# A minibinder for a plant leucine-rich repeat protein

The target was a Rosaceae leucine-rich repeat-containing N-terminal plant-type domain-containing protein.

Target sequence: MMDIYRLNISHYFLLLFCLFGNIGLASTNVKSICIEEERQALVSFKQDLKDPSGRLSSWVGHDCCQWEGISCNNRTGHVAKMDLRSPYPYPRQPDEEWGSSLGGKINPSLLSLKHLHYLDLSLNNFQGIPIPKFFGELKSLRYLNISFAWFGGEIPPSLGNLSNLNYLDLSSSYYVSKNLNWLSHLSSLKYLNLNRVNLSSTRGVTNWMHDVNMLPSLLELHLSAGFSTLLALENLIYNGIPSIVLFQENLQASNF

Starting binder: MTKKEKELKEALEDMLIAEMTEEERVDNYKESGSEEDKKEAEEAKKVYKKKKARYQKKLKEVNQ

Folding the sequences together gives this model.
């Protein structure tokens, strides 16, 4: 008798939940709910990271939209933003080795985040691993910041596949570029930061300058005022780029 | 970077982030048609306009 009523009440509650769930979606005010496939992708991503300060300790439970650094579309629940920029990249205590920096490996499970618009991994310490080629498959990206994250190797040409990208910050001292011809595909790019990227190895100044001049939407360009780039700036001004910001750390040593 | 150049970079970044937010809210309204999503899109547009105006002001200050 009691169990029959509990079963019946539970059954009606389930039916009511389904009906009110549908009505709630139609009437708005449905809070975003983390998509399970995307939550699993974030769990896999976290598992490959080195996180000595515990920055990702909030990455527990079923609602990834509440996780620190994660933001979701409030209507669909898709992960739209991942902000993992280190707020204090250097140790603040004598016994702290990493500050808030993340390290380890970048898991391609991020590819399950089909709606990711914003990725910031800046001011971390990935200890010289290559920039992942699969970043070029994150087609929804509008903002990519990997500055000062200690990536190494060659900048992957696949970044040219990010046709919706508005903001690209690659400033760092660890990677090299053989050429920047992949930049010409970034037709929506408005901000480009190449500070500390050594451009003198790109078969001469005119090659990378041509690629940068082909950027039709560019509003702000950051360059090191290194050995070869000082003579090129007048040509960049001809292209009408509204703001060119020079990093002039080595001006006194400009002739090698 | 000079102080003016740092402020210009920040203003551009803020403008671009606000633009992304506005586009997301507009897309939400296009899918739902709800008055609540419309209000969120209008609010995001106001924020974007403020950030854009600040960027344009900072750009003029750097180019002087």
């Amino acid at each position: 008798m009691m169990d029959i009523y509990r079963l019946n009440i539970s059954h009606y509650f389930l039916l009511l939940f389904c009906l009110f769930g549908n009505i709630g979606l139609a009437s708005t005010n449905v809070k975003s709910i983390c998509i399970e496939e995307e939550r699993q992708a974030l769990v896999s991503f976290k598992q490959d990271l080195k996180d000595p300060s515990g920055r990702l300790s909030s990455w527990v439970g079923h609602d990834c939209c509440q996780w620190e650094g994660i933001s979701c579309n409030n209507r669909t629940g898709h992960v739209a933003k991942m902000d993992l920029r280190s707020p204090y990249p250097y140790p603040r205590q004598p016994d702290e080795e990493w500050g808030s920096s993340l390290g380890g490996k970048i898991n391609p499970s991020l590819l399950s985040l089909k709606h990711l618009h914003y990725l910031d991994l800046s001011l971390n310490n990935f200890q010289g691993i290559p920039i992942p080629k699969f970043f070029g498959e994150l087609k929804s990206l509008r903002y990519l910041n990997i500055s000062f994250a200690w990536f190494g190797g060659e900048i992957p040409p696949s970044l040219g596949n990010l046709s919706n990208l508005n903001y690209l910050d690659l400033s760092s001292s660890y990677y090299v570029s053989k050429n920047l011809n992949w930049l010409s595909h970034l037709s929506s790019l408005k901000y480009l930061n190449l500070n500390r990227v050594n451009l003198s190895s790109t078969r001469g100044v005119t090659n990378w300058m041509h690629d940068v001049n082909m950027l039709p939407s560019l509003l702000e360009l950051h360059l090191s005022a290194g050995f070869s780039t000082l003579l090129a700036l007048e040509n960049l001004i001809y292209n009408g780029i509204p703001s060119i910001v020079l990093f002039q750390e080595n001006l006194q040593a400009s002739n090698f | 970077m000079t102080k003016k150049e740092k402020e210009l970079k920040e203003a551009l970044e803020d403008m671009l982030i606000a633009e992304m937010t506005e586009e997301e809210r507009v897309d939400n309204y296009k899918e739902s048609g709800s008055e609540e999503d419309k209000k969120e899109a209008e609010e995001a547009k106001k924020v974007y306009k403020k950030k854009k105006a600040r960027y344009q002001k900072k750009l003029k200050e750097v180019n002087q």

All the structures and binding outcomes here came from computer prediction, and none was measured.

## The target's tyrosines and their neighbours

The first step was E13Y/L16N. Binder E13 hydrogen-bonded to target Y143 and lay against it and Y167, while binder L16 touched target N166, Y167 and K190. Computed binding went down sharply. No reliable pose emerged, and either swap could have been responsible.

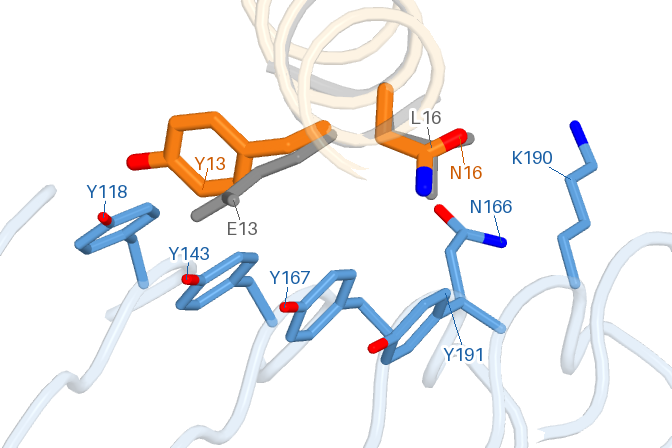
E13Y/L16N overlaid on the earlier pose near target Y143, Y167 and K190, with old side chains gray, new ones orange and target residues blue. Each close-up shows one of several predicted models, with close polar atoms joined by dashes; only those that persist from model to model count as bonds in the text.

Next came K9R/E36W. Binder K9 rested on target Y191, and E36 only grazed target T28. This variant was expected to be a weaker binder. R9 kept Y191 but sat near the target's R85, also positive, while W36 found no lasting partner. Repulsion may have contributed, though contacts shifted elsewhere too.

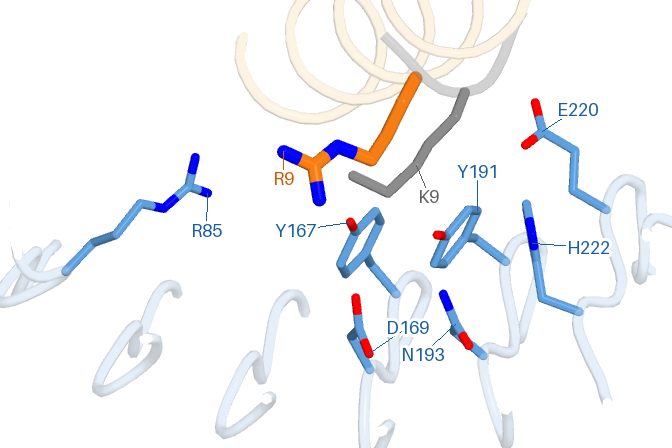
K9R beside target R85 and Y191.

L12I changed a binder leucine lying against target Y191 and E220. Computed binding went up, and this design became the incumbent, the best so far and the basis for further swaps. I12 kept both partners and added target L219, suggesting that branching near the backbone suited this spot.

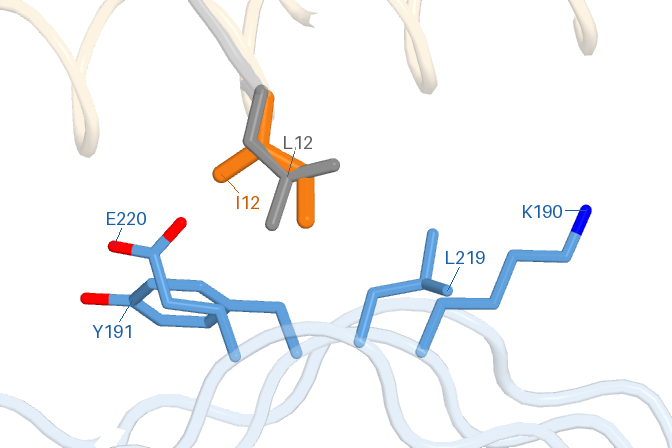
L12I among target Y191, L219 and E220.

E19Y/Y55F replaced the binder's E19, salt-bridged to target K190, and its Y55, which brushed target L219 and E220. The result was expected to be a much weaker binder than the incumbent. It had no trustworthy pose, but tyrosine could not have supplied the negative charge for that bridge.

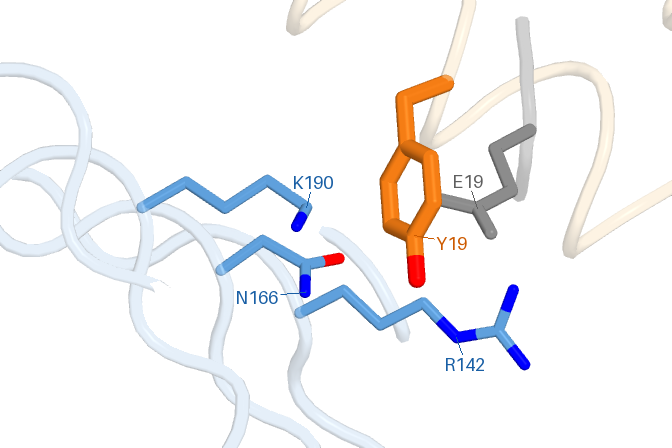
E19Y near target R142, N166 and K190.

E13R reversed the charge of the binder glutamate that bonded to target Y143, close to the negative target D120. Computed binding fell steeply. Yet R13 kept the contacts with Y143 and Y167 and added a hydrogen bond to target Y118. The contacts did not explain the loss, and removing an apparent repulsion had not helped.

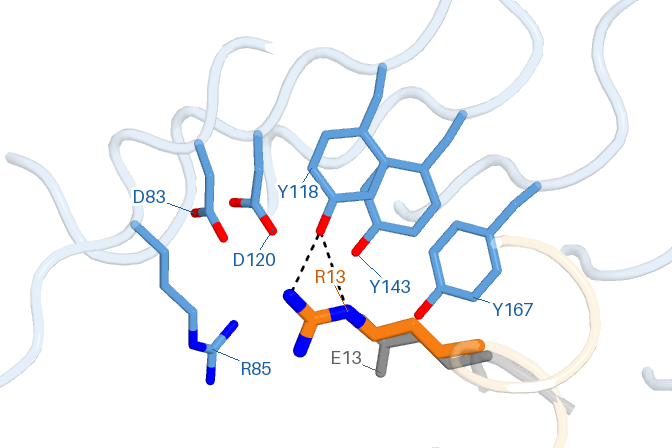
E13R among target Y118, D120, Y143 and Y167.

## K81, the N73–R75 loop and E220

In T21D/E40L, binder T21 had no regular partner and E40 only skimmed target N74. The pair was expected to make a stronger binder and became the incumbent. D21 formed a salt bridge with target K81, L40 remained marginal, and binder N28 gained a hydrogen bond to target R75. The new charge pair was a plausible cause, although neither swap was tried alone.

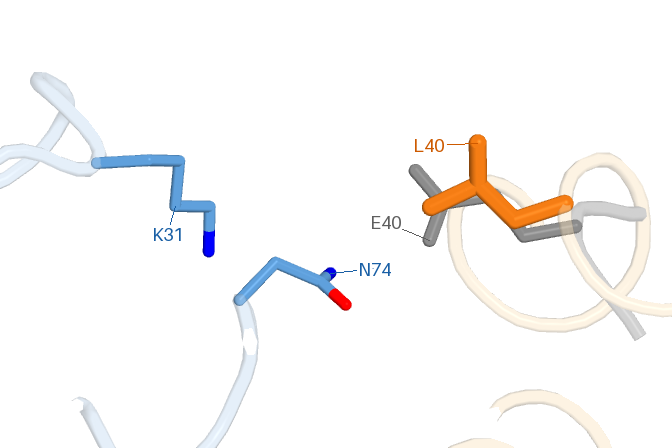
E40L near target K31 and N74.

The following step, E24D/L40M, shortened the binder glutamate lying on target N73 and replaced the leucine at the edge of N74. Computed binding dropped a long way. D24 hydrogen-bonded to target H117 and paired with R142, and M40 stayed peripheral, but the bridge from binder D21 to K81 disappeared. The new bonds may have come at the expense of a more useful one.

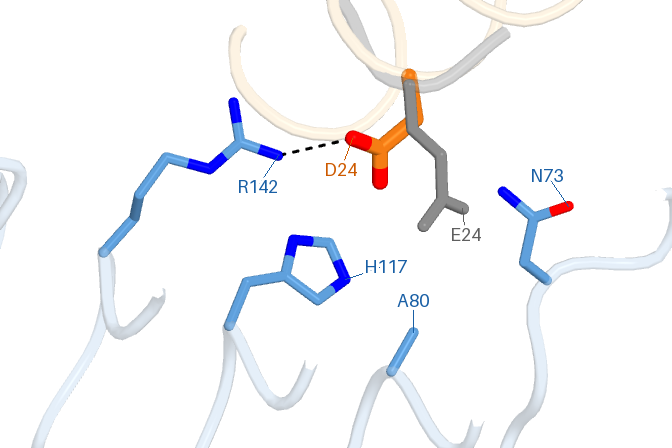
E24D among target N73, H117 and R142.

I12T/D37M altered binder I12, which touched target Y191, L219 and E220, and binder D37, which scarcely reached N74 and R75. Computed binding rose, so both swaps entered the incumbent. T12 gave up L219 but kept its other partners and hydrogen-bonded to E220, while M37 settled against N74 and R75. Threonine branches like isoleucine and adds a hydroxyl, and methionine reaches farther than aspartate, so either could have helped.

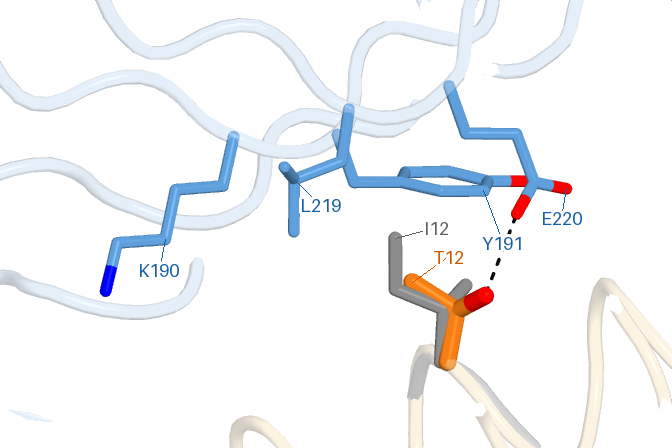
I12T among target Y191, L219 and E220.

N28T replaced the binder asparagine that hydrogen-bonded to target N73 and R75. A far weaker binder was expected. The variant gave no dependable pose, perhaps because threonine lacked the reach and the amide group to hold that loop.

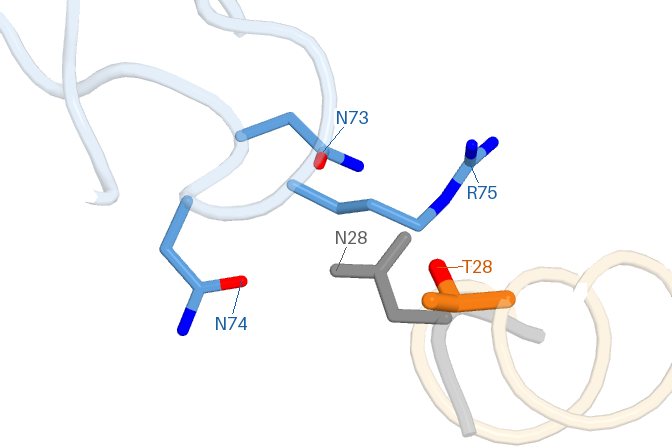
N28T beside target N73, N74 and R75.

N28A/L40A trimmed the same asparagine, along with the binder leucine that grazed target N74. Computed binding went down heavily. A28 only brushed R75, A40 had no stable contact, and binder M37 lost N74. Binder E31 gained a salt bridge to R75, which apparently could not replace the missing hydrogen bonds.

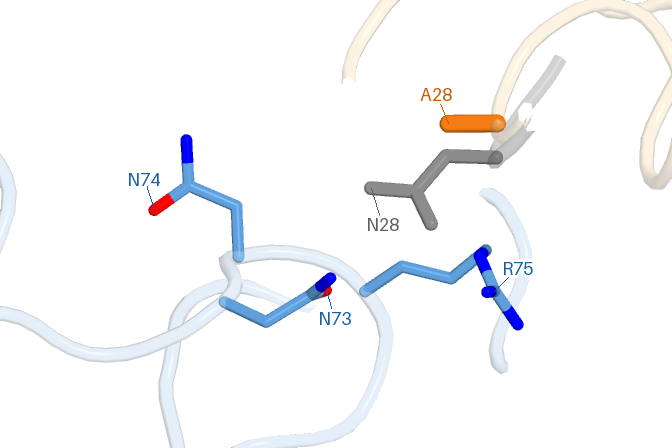
N28A beside target N73, N74 and R75.

## Along the binder's helices

K9R/L16I changed binder K9, now lying on target Y191 and H222, and binder L16, which leaned on K190. Computed binding stayed about level, and the incumbent was kept. R9 preserved the lysine's contacts and I16 added target Y167, but binder D21 lost K81 and binder E24 lost its hydrogen bond to H117. Gains and losses may have cancelled.

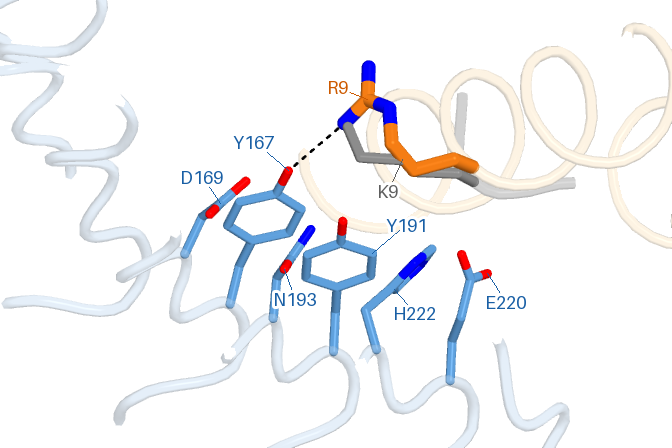
K9R near target Y191 and H222.

For M1Y/T12R, the residues replaced were binder M1, on target V245, and binder T12, on Y191 and bonded to E220. This design was expected to be a much weaker binder. No convincing pose was found. Arginine may have been too long for a site that had accepted compact side chains, though the tyrosine could also have interfered.

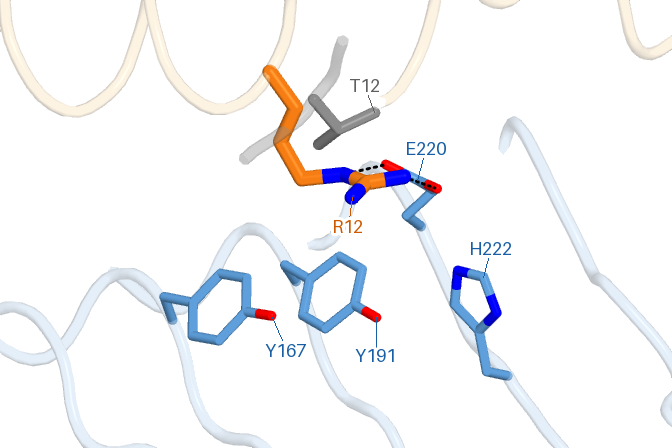
T12R near target Y191, E220 and H222.

E13Y then came alone, replacing the binder glutamate that lay on target Y143 and Y167 and bonded to the former. Computed binding plunged, and the pose was uncertain. Taken with E13R, this suggested that the site favored glutamate's size or charge over bulkier side chains.

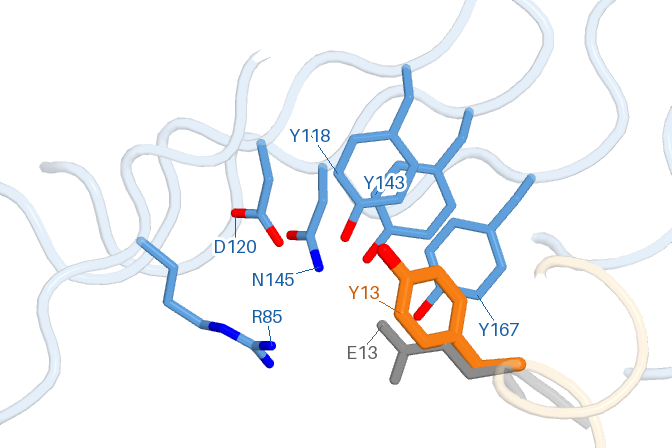
E13Y overlaid on the earlier pose near target D120, Y143 and Y167.

E19M/E31L exchanged binder glutamates for hydrophobic residues, the first bridged to target K190 and the second resting on R75. Down went computed binding. M19 touched target N166 instead of K190, while L31 stayed on R75. The lost salt bridge was a likely cost, in keeping with the E19Y variant, although both times another swap came along.

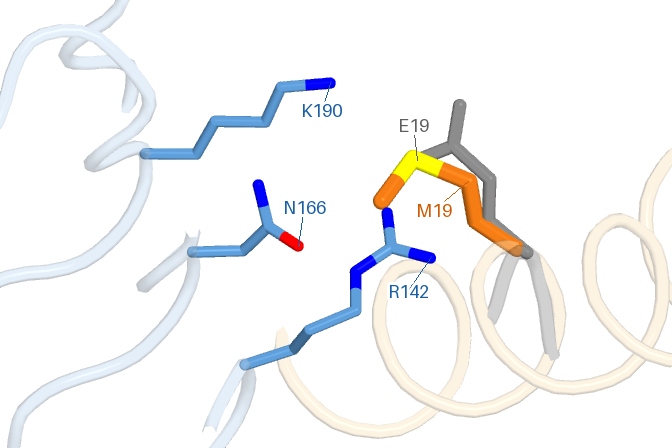
E19M near target N166 and K190.

K9L/N63L removed the binder lysine on target Y191 and H222, and a binder asparagine just within reach of P242. The variant was expected to be a far weaker binder and had no credible pose. Position 9 may have needed a long, charged side chain, but its effect was not isolated.

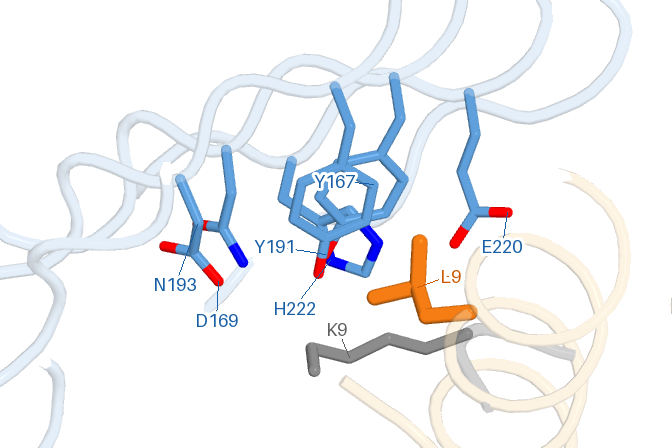
K9L overlaid on the earlier pose near target Y191 and H222.

L40F enlarged the binder residue at the fringe of target N74. Computed binding was essentially unchanged, so leucine stayed. The ring made no more than glancing contact either, suggesting that this position lay too far out for added bulk to matter.

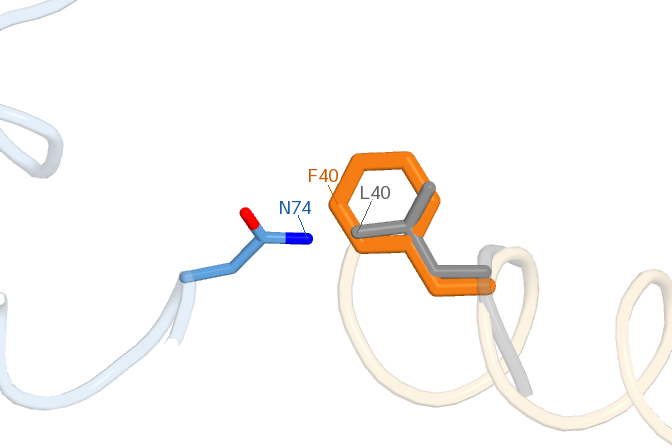
L40F near target N74.

L8A/E23I changed binder L8, which lay against target E220, and binder E23, salt-bridged to target R142. A weaker binder was expected. A8 only skimmed E220 and I244, I23 hardly reached R142, and binder M20 lost target N166. Both the reduced packing and the missing charge pair could have contributed.

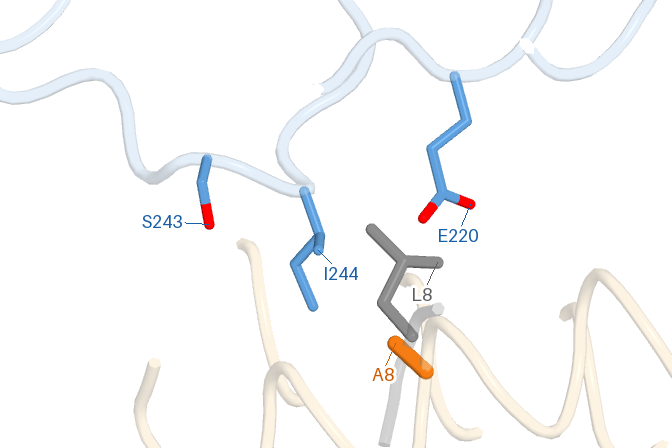
L8A near target E220 and I244.

N28K put a positive charge in place of the binder amide bonded to target N73 and R75. Computed binding went down markedly, with no reliable pose. Lysine might have been repelled by R75, but the losses with threonine and alanine pointed more broadly to asparagine's hydrogen bonds.

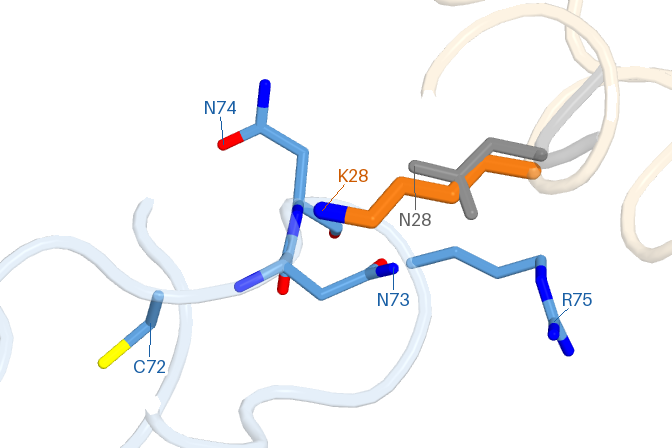
N28K overlaid on the earlier pose near target N73, N74 and R75.

## The interface as a whole

The best design was the incumbent produced by I12T/D37M, carrying L12T/T21D/D37M/E40L relative to the start. It was expected to be a much stronger binder than the starting design, and its interface was predicted with confidence.

Final binder: MTKKEKELKEATEDMLIAEMDEEERVDNYKESGSEEMKKLAEEAKKVYKKKKARYQKKLKEVNQ

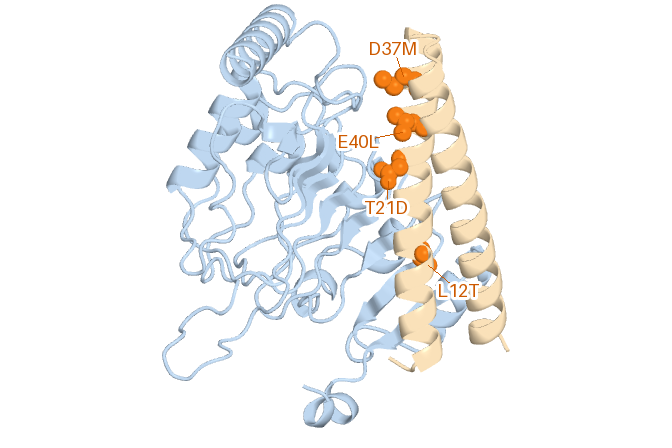
The final complex, with the target pale blue, the binder pale orange and side chains that differ from the start as orange spheres.

The predictions favored a binder whose first helix carried most of the interface. Single swaps gave the clearest evidence: glutamate at binder position 13 against target Y143 and Y167, asparagine at 28 bonding to target N73 and R75, and a residue branched near the backbone at 12 beside target Y191 and E220. Isoleucine served there, as did threonine in a paired swap.

Paired swaps also suggested acidic residues at binder positions 19, 21 and 23, facing target K190, K81 and R142. They supported keeping binder L8 on target E220, a long basic residue at 9 on target Y191, glutamate at 24 by target N73, and methionine at 37 against the target's N74 and R75.

The predictions disfavored bulky replacements at binder position 13, any of the substitutes tried at 28, and probably arginine at 12 or the removal of salt bridges. Extra bulk at 40 brought no computed benefit, and new contacts were no guarantee of one, especially when established contacts were lost.